# Substitutions in a minibinder against the lectin domain of mouse polypeptide N-acetylgalactosaminyltransferase 5

Target sequence: KAPVVRASGVLINMALGKCVSIENITVTLEDCDGSSQLQQFNYTWVRLIKHGEWCVAPIPEKGSLTLYHCDNRNNRLKWLHKSASAFHPELVDHIVFENYQQLLCMEGNFSQKTLKLAACNPMELQQKWKFE

Starting binder sequence: DILKENAFIMFDMVVNIANSAKMSPEDFILSGNAELEKKLVKYLVKKYSKKEVLKILKVFIKLLKESDDYDFTDKEIKNFEKRIKKYLKEQ

Here is the predicted structure of the unmutated complex.
Amino acid sequence: KAPVVRASGVLINMALGKCVSIENITVTLEDCDGSSQLQQFNYTWVRLIKHGEWCVAPIPEKGSLTLYHCDNRNNRLKWLHKSASAFHPELVDHIVFENYQQLLCMEGNFSQKTLKLAACNPMELQQKWKFE
Amino acid sequence: DILKENAFIMFDMVVNIANSAKMSPEDFILSGNAELEKKLVKYLVKKYSKKEVLKILKVFIKLLKESDDYDFTDKEIKNFEKRIKKYLKEQ
């Protein structure tokens, strides 16, 4: 058996041109560096955003992100990206956390120290991402 | 590969239904819950033809067997496939 991924590589904020990077037990935005191990992610077919055994996870009550130990059965670790056309066609370039109370998106900001998790806005360019 | 991307969309439908039923996607696939599986089939036929759903299902089953993300038995996968095909015929 082998990993099945939807996308892999650096995760780039399309508005800022900065990339998600591992920093201690969380993630930050840094200048993109495709050779940096700290910027390599797999977006799996089961919708985890993985770096090794660690998964990017939402903290909805704080509007922030963390790293959590990956668990394929944990719906709280699952993100929509590019697959949003089935349910949220305006958010195909967004990275979306959905529970039945909230629709929250990863957003880069000009402070650039931390990513945030904010209400999804289809018109917000800082909420648009791609894997390269 | 459009069929592979459509299989990913099928998995996304599974996650949506499982989340609303407060269960994991694995528990959904294992449960044999007719109400939930018929809901999945309704989502699929709303978006795709029956012929296309069969092609997508074939790829989805292949991904379940080949992926290291879940540890389903061949019997569990076959039973899920049989039930989905049955409900698809009933549409």
């Amino acid at each position: 058996k082998a990993p099945v991924v939807r996308a892999s590589g650096v995760l780039i904020n399309m508005a800022l041109g900065k990339c998600v990077s591992i920093e201690n037990i969380t993630v930050t935005l840094e200048d993109c560096d495709g050779s940096s191990q700290l910027q390599q992610f797999n977006y799996t077919w089961v919708r985890l955003i993985k770096h090794g055994e660690w998964c990017v996870a939402p903290i909805p009550e704080k509007g922030s992100l963390t790293l959590y130990h990956c668990d394929n059965r944990n719906n709280r670790l699952k993100w929509l990206h590019k697959s949003a056309s089935a349910f949220h066609p305006e958010l195909v370039d967004h990275i979306v956390f959905e529970n039945y109370q909230q629709l929250l998106c990863m957003e880069g900001n000009f402070s650039q120290k931390t990513l945030k998790l904010a209400a999804c806005n289809p018109m917000e360019l800082q909420q648009k991402w791609k894997f390269e | 590969d459009i069929l592979k991307e459509n299989a990913f969309i099928m998995f996304d439908m599974v996650v949506n239904i499982a989340n609303s039923a407060k269960m994991s996607p694995e528990d959904f696939i294992l449960s044999g819950n007719a109400e939930l599986e018929k809901k999945l089939v309704k989502y699929l036929v709303k978006k795709y033809s029956k012929k296309e759903v069969l092609k997508i299902l074939k790829v989805f089953i292949k991904l379940l067997k080949e992926s290291d993300d879940y540890d389903f038995t061949d019997k569990e996968i076959k039973n899920f496939e049989k039930r989905i095909k049955k409900y698809l015929k009933e549409q």

The target is the ricin B-type lectin domain of mouse polypeptide N-acetylgalactosaminyltransferase 5, and the binder is a helical protein of 91 residues. All structures and binding effects described here are computed, and none is measured experimentally.

The site includes a hydrophobic patch formed by target Val4, Trp45 and Val46. The binder covers it with Phe8 and Phe11 from helix 1 and Phe60, Leu63 and Leu64 from helix 4. Helix 1 also meets the target's basic Arg6, Arg47 and Lys78 and its aromatic Phe87. The binder loop from Glu66 to Asp71 runs along the target's first residues and reaches target Trp45 and Asn72.

Each design is made from, and compared with, the working design, meaning the best one so far. Initially this is the starting sequence.

## The arginine pair and the Trp45 patch

Asp12Leu in helix 1, combined with Asp69Ser in the loop, is predicted to impair binding severely. Binder Asp12 originally forms salt bridges with target Arg6 and Arg47 and a hydrogen bond with Ser83, while binder Asp69 hydrogen-bonds to target Trp45. The variant has no reliable placement on the target. Leucine cannot pair with the arginines, which is a plausible cause, although either substitution could be responsible.

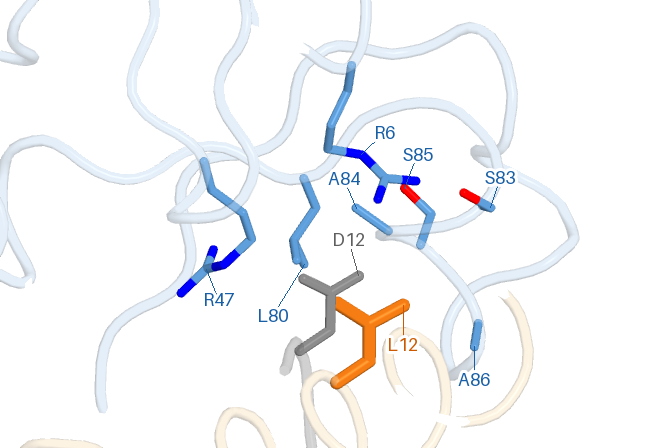
Asp12Leu is shown near target Arg6, Arg47 and Ser83, with the old side chain gray, the new one orange and target residues blue. In every panel, a dashed line is a polar contact in that particular model; the discussion ignores those that don't recur across predictions.

Lys4Ile with Asp12Glu, both in helix 1, is predicted to impair binding. Binder Lys4 only grazes target Val4, so the change facing the arginines seems the likelier cause. Glutamate keeps the negative charge but carries it one methylene farther out, which may fit poorly. The modelled complex is too uncertain to confirm this.

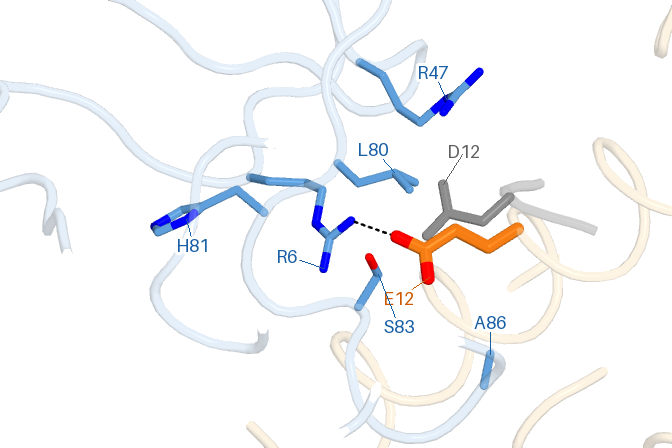
Asp12Glu is shown with target Arg6, Arg47, Leu80 and Ser83.

On its own, Ser67Val is predicted to impair binding greatly. This loop serine rests against target Trp45 and hydrogen-bonds to it, whereas the valine design finds no well-defined binding mode. Valine has no hydroxyl, suggesting that a polar partner matters here even beside a largely hydrophobic ring.

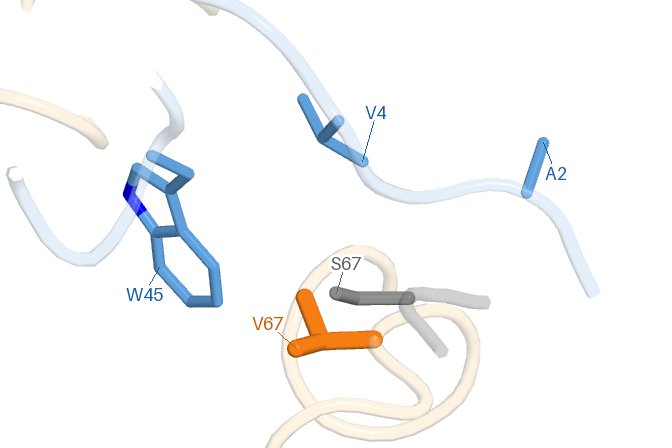
Ser67Val is shown beside target Ala2, Val4 and Trp45.

Leu63Thr, in helix 4, is predicted to impair binding. Leucine lies against both target Val4 and Trp45, but the shorter, more polar threonine reaches only Trp45. Binder Lys4 and Ala7 gain contact with target Val4 and Trp45, respectively, while backbone hydrogen bonds from binder Asp68 to target Ala2 and from binder Tyr70 to target Lys1 disappear. Leucine may therefore both cover the patch and help seat the following loop.

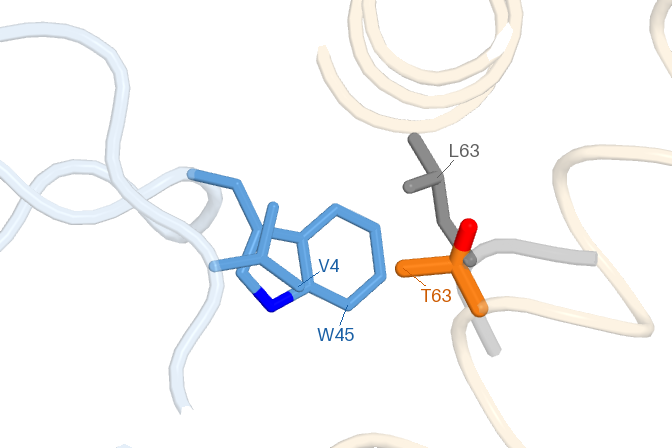
Leu63Thr is shown against target Val4 and Trp45.

A design carrying Leu63Arg and Asp71Arg is predicted to impair binding sharply. Its contacts cannot be assigned reliably, but both changes look chemically unfavorable. One puts a charge where leucine covered the hydrophobic patch, and the other replaces the loop's salt-bridge partner for target Lys1 with a like charge.

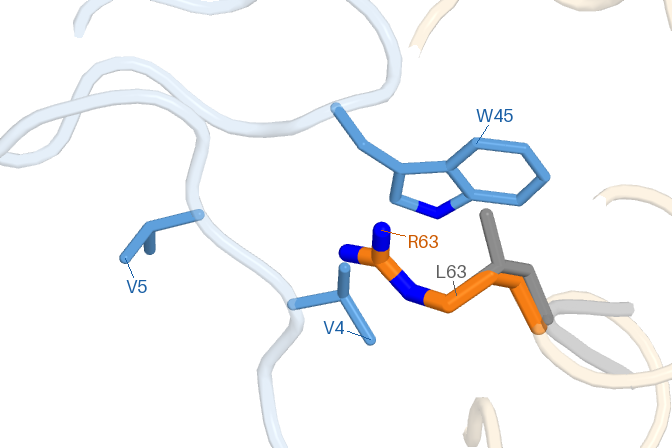
Leu63Arg is overlaid on the working design's pose, near target Val4, Val5 and Trp45.

Together, Phe8Trp and Asp69Thr are predicted to impair binding severely. Binder Phe8 nestles among target Val4, Arg6 and Trp45, with a backbone hydrogen bond to Arg6. A larger indole may crowd this space, and threonine may not reproduce the bond from Asp69 to target Trp45. No dependable complex emerges, and the two effects cannot be separated.

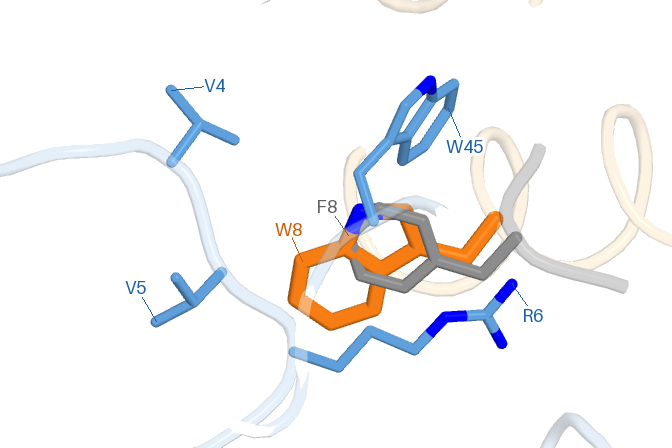
Phe8Trp is shown among target Val4, Val5, Arg6 and Trp45.

## The binder loops and their neighboring helices

Lys22Tyr, in the loop after helix 1, is predicted to leave binding essentially unchanged. Neither side chain makes lasting contact with the target, consistent with a position outside the interface. Binder Met13 loses contact with target Phe87 at no evident cost. The substitution is not carried forward.

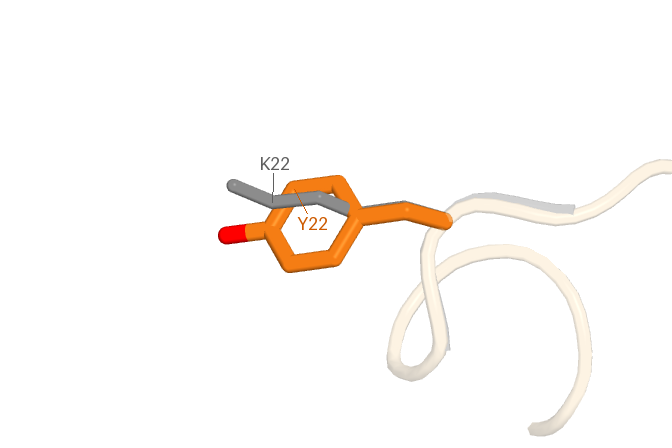
Lys22Tyr is shown with the earlier binder overlaid on the new pose and no target residue near enough to draw.

Pairing Asp12Glu with Glu66Lys is predicted to impair binding greatly. Binder Glu66 holds target Ala2 through a hydrogen bond between backbones, which lysine could in principle keep, but the variant's position is unresolved. The longer acid at position 12 may again fit poorly, and reversing the loop charge may be unfavorable near target Lys1.

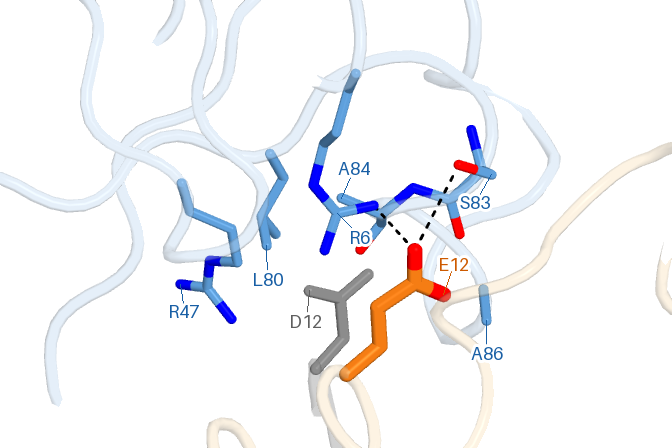
Asp12Glu is shown near target Arg6, Arg47, Ser83 and Ala84.

The single substitution Leu63Ala is predicted to impair binding severely. A methyl group probably cannot span target Val4 and Trp45 as leucine does, and no clear docking arrangement remains. The penalty exceeds that of threonine, suggesting that side-chain volume matters at this position.

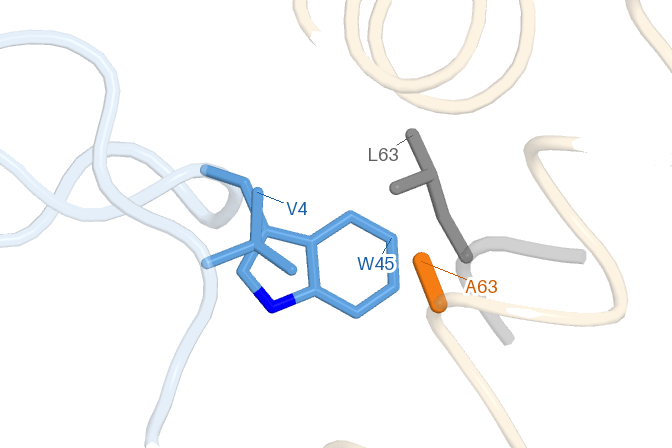
Leu63Ala is shown facing target Val4 and Trp45.

Asn16His in helix 1 and Ser67Phe in the loop are jointly predicted to impair binding. In the working design, Asn16 touches target Phe87 and Ser67 hydrogen-bonds to target Trp45; the new contacts are uncertain. Phenylalanine, like valine, removes the hydroxyl. This design suffers less than Ser67Val, however, so bulk alone is an unlikely explanation.

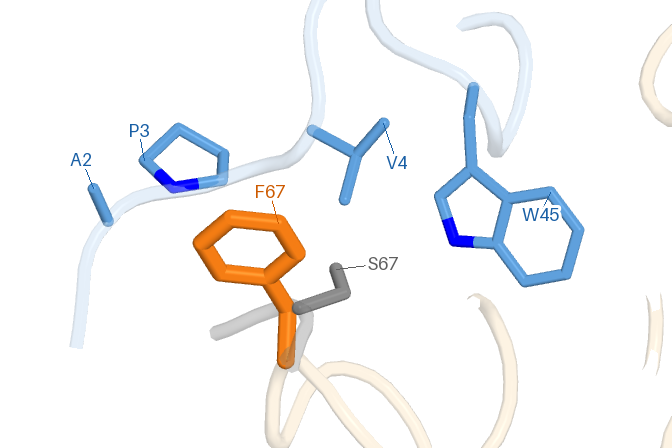
Ser67Phe is shown with target Ala2, Pro3, Val4 and Trp45.

Combining Leu63Ile with Tyr70Ser is predicted to impair binding. Isoleucine keeps leucine's volume but branches nearer the backbone, which may alter its fit on the hydrophobic patch. Serine removes the ring that binder Tyr70 lays against target Val46 and Asn72. Either could contribute, and the variant offers no trustworthy geometry to distinguish them.

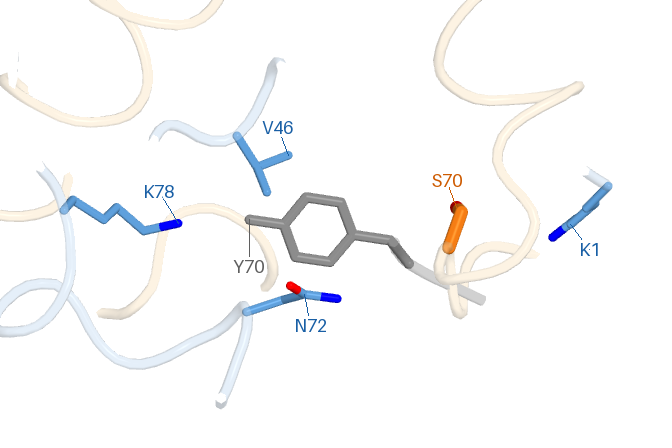
Tyr70Ser is superimposed on the working design's pose, with target Lys1, Val46, Asn72 and Lys78.

Phe8His alone is predicted to impair binding strongly. Histidine retains a flat ring but is smaller and more polar, and the binder no longer has a definite orientation. The space between target Val4, Arg6 and Trp45 appears to prefer the nonpolar surface of phenylalanine.

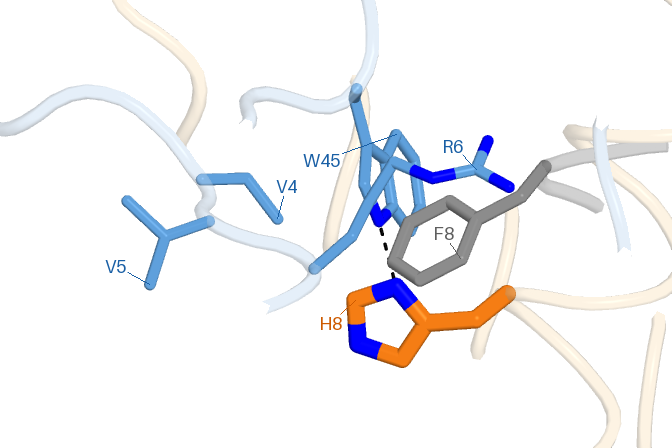
Phe8His is shown beside target Val4, Val5, Arg6 and Trp45.

Leu63Gly is predicted to impair binding severely. Glycine removes the entire side chain that met target Val4 and Trp45, and its flexibility may also weaken helix 4. Although the resulting complex is poorly defined, the outcome agrees with those for alanine and threonine in pointing to a need for hydrophobic bulk.

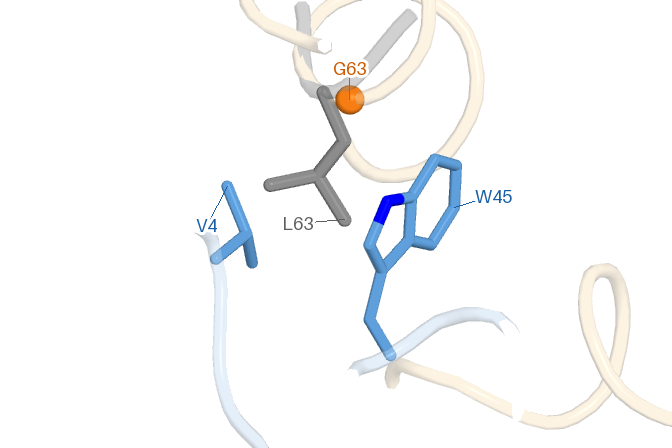
Leu63Gly is overlaid on the working design's pose, beside target Val4 and Trp45.

## The helix 1 face and the Asn72 loop

Asp12Tyr with Val15Tyr is predicted to impair binding greatly. Binder Asp12 normally pairs with the target arginines, and Val15, one helical turn away, lies against target Arg47 and Lys78. The tyrosines remove a charge and add considerable bulk to this face. Either effect might explain why no convincing complex forms.

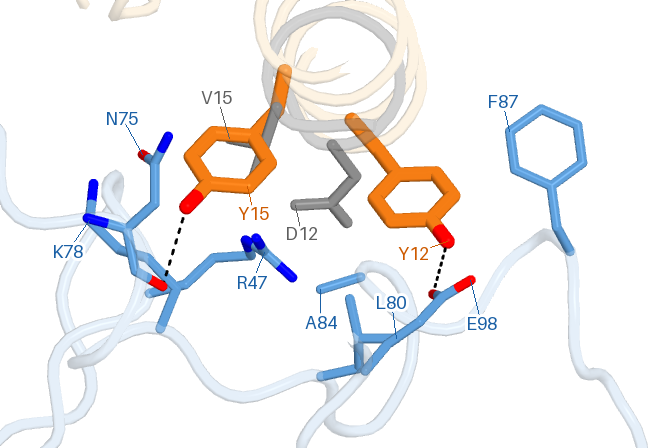
Asp12Tyr and Val15Tyr are shown with target Arg47, Asn75, Lys78, Leu80 and Phe87.

When accompanied by Ala18Leu, Asp12Tyr is again predicted to impair binding greatly. Binder Ala18, farther along helix 1, only brushes target Asn75, and the variant cannot be placed with confidence. Every design that replaces Asp12 fares worse, which implicates its salt bridges, although each also carries a second substitution.

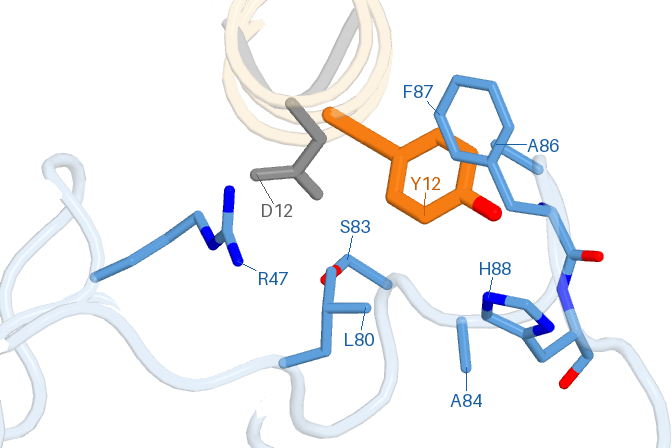
Asp12Tyr is superimposed on the working design's pose, near target Arg47, Leu80, Ser83 and Phe87.

Phe8Tyr, together with Glu26Trp in helix 2, is predicted to impair binding severely. Tyrosine adds a hydroxyl to the ring seated at target Val4, Arg6 and Trp45, while tryptophan removes the acid that pairs with target Arg73. Both are plausible liabilities, but the new contacts remain undetermined.

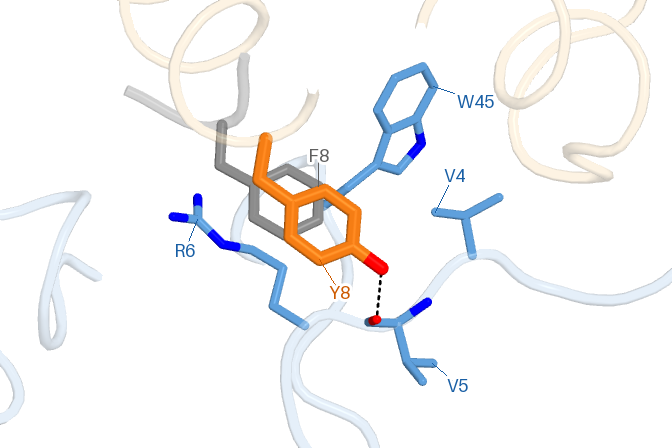
Phe8Tyr is shown among target Val4, Val5, Arg6 and Trp45.

Val15Gln with Tyr70Phe is predicted to improve binding greatly. Where valine simply rested against target Arg47 and Lys78, the longer glutamine hydrogen-bonds to target Asn75 and Lys78, and its amide seems well suited to this polar surface. Binder Phe70 gives up tyrosine's hydrogen bond to the backbone of target Asn72, and its packing shifts from Val46 and Asn72 to Trp45 and Val46. Its backbone bond to target Lys1 persists.

Elsewhere, binder Ser67 gains contact with target Val4, binder Met13 and Asn16 lose contact with target Phe87, and binder Glu26 loses its salt bridge to target Arg73. The benefit may come from the new polar bonds, fuller coverage of the hydrophobic patch, or both. Both substitutions enter the working design.

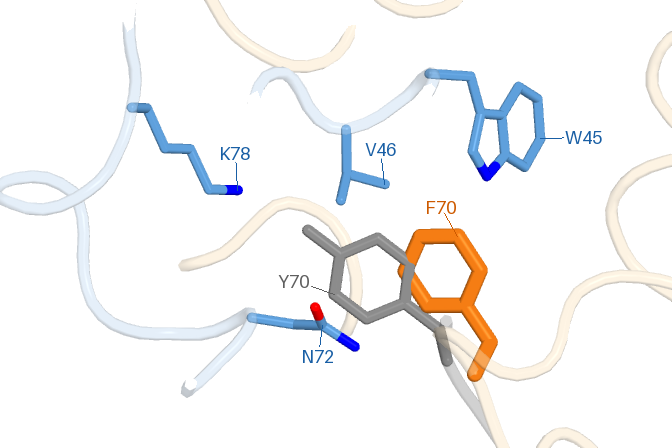
Tyr70Phe is shown with target Trp45, Val46, Asn72 and Lys78.

Met13Tyr, in helix 1, is predicted to improve binding. Methionine has no persistent target contact in the working design, whereas tyrosine lies against target Phe87. Binder Asp12 also gains contact with Phe87, and hydrogen bonds seen in the starting complex return, between binder Phe8 and target Arg6 and between binder Asp12 and target Ser83. Contact between the aromatic rings may thus steady helix 1. Tyr13 joins Gln15 and Phe70 in the working design.

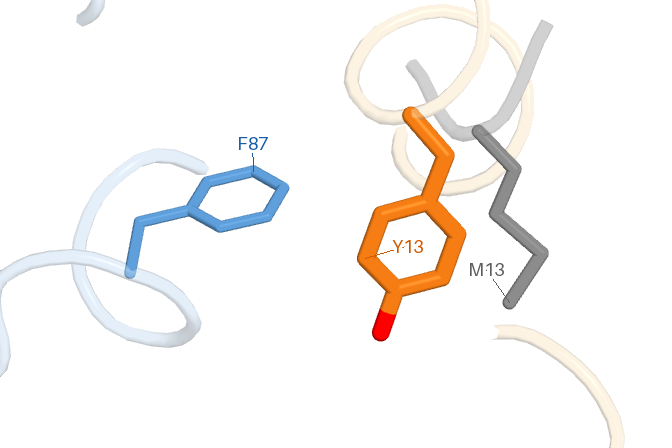
Met13Tyr is shown next to target Phe87.

Asn16Gly with Asp69His is predicted to impair binding strongly. Binder Asn16 hydrogen-bonds to target Arg47 and contacts Phe87 in the working design, while glycine scarcely reaches Phe87. In the loop, histidine keeps the backbone bond to target Asn72 and touches Val4, Val46 and Asn72, but loses aspartate's hydrogen bond to Trp45.

Helix 1 also appears to shift. Binder Asp12 exchanges its bond to target Ser83 for one to the Ala84 backbone, binder Tyr13 meets target Ser85, and binder Phe8 loses its contact with target Val4 and its backbone bond to Arg6. The new contacts apparently do not repay these losses, and neither substitution is kept.

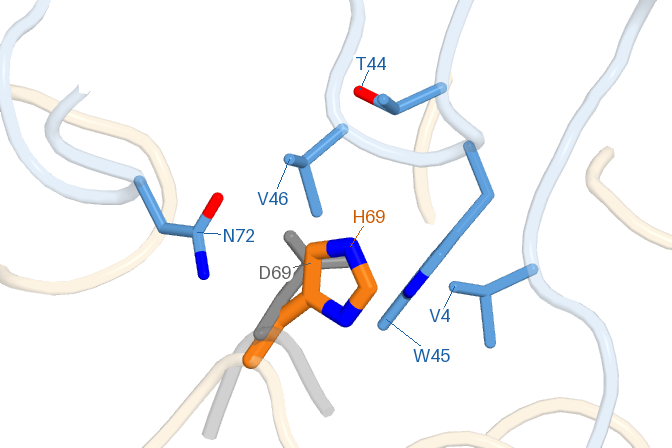
Asp69His is shown near target Val4, Trp45, Val46 and Asn72.

## The interface as a whole

The best design carries Met13Tyr, Val15Gln and Tyr70Phe, which together are predicted to improve binding greatly over the starting sequence. Its interface is modelled with confidence. It includes the salt bridge between binder Glu26 and target Arg73, along with hydrogen bonds from binder Asn19 and the Met23 backbone to target Asn75.

Final binder sequence: DILKENAFIMFDYVQNIANSAKMSPEDFILSGNAELEKKLVKYLVKKYSKKEVLKILKVFIKLLKESDDFDFTDKEIKNFEKRIKKYLKEQ

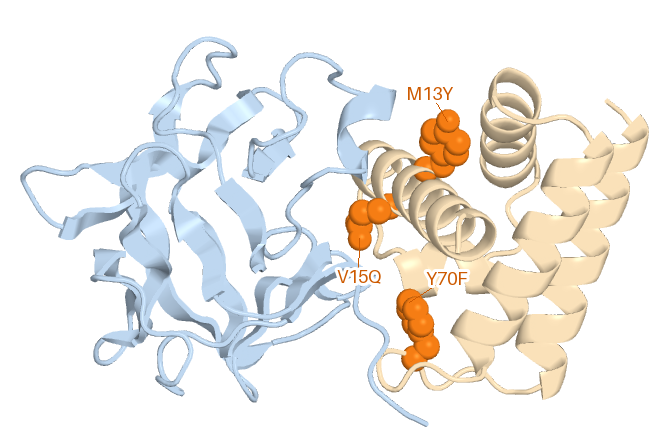
The final complex is shown with the target pale blue, the binder pale orange and the side chains that differ from the start as orange spheres.

The predictions favor a binder that closely covers target Val4, Trp45 and Val46 with nonpolar side chains. Single substitutions support phenylalanine at binder position 8 and leucine at 63, with Phe11, Phe60, Leu64 and Phe70 completing the cover. Beside them, the predictions favor a small hydrogen-bonding serine at 67 and an aromatic residue at 13 to meet target Phe87.

Evidence from paired substitutions is less direct. It favors aspartate at binder position 12 for target Arg6 and Arg47, aspartate at 69 for target Trp45, and glutamine at 15 for target Asn75 and Lys78, alongside phenylalanine at 70. The changes to avoid, according to these predictions, are shrinking or charging binder Leu63, making the ring at 8 more polar or larger, removing the loop's hydrogen bonds to target Trp45, and replacing the acids that face the target's basic residues.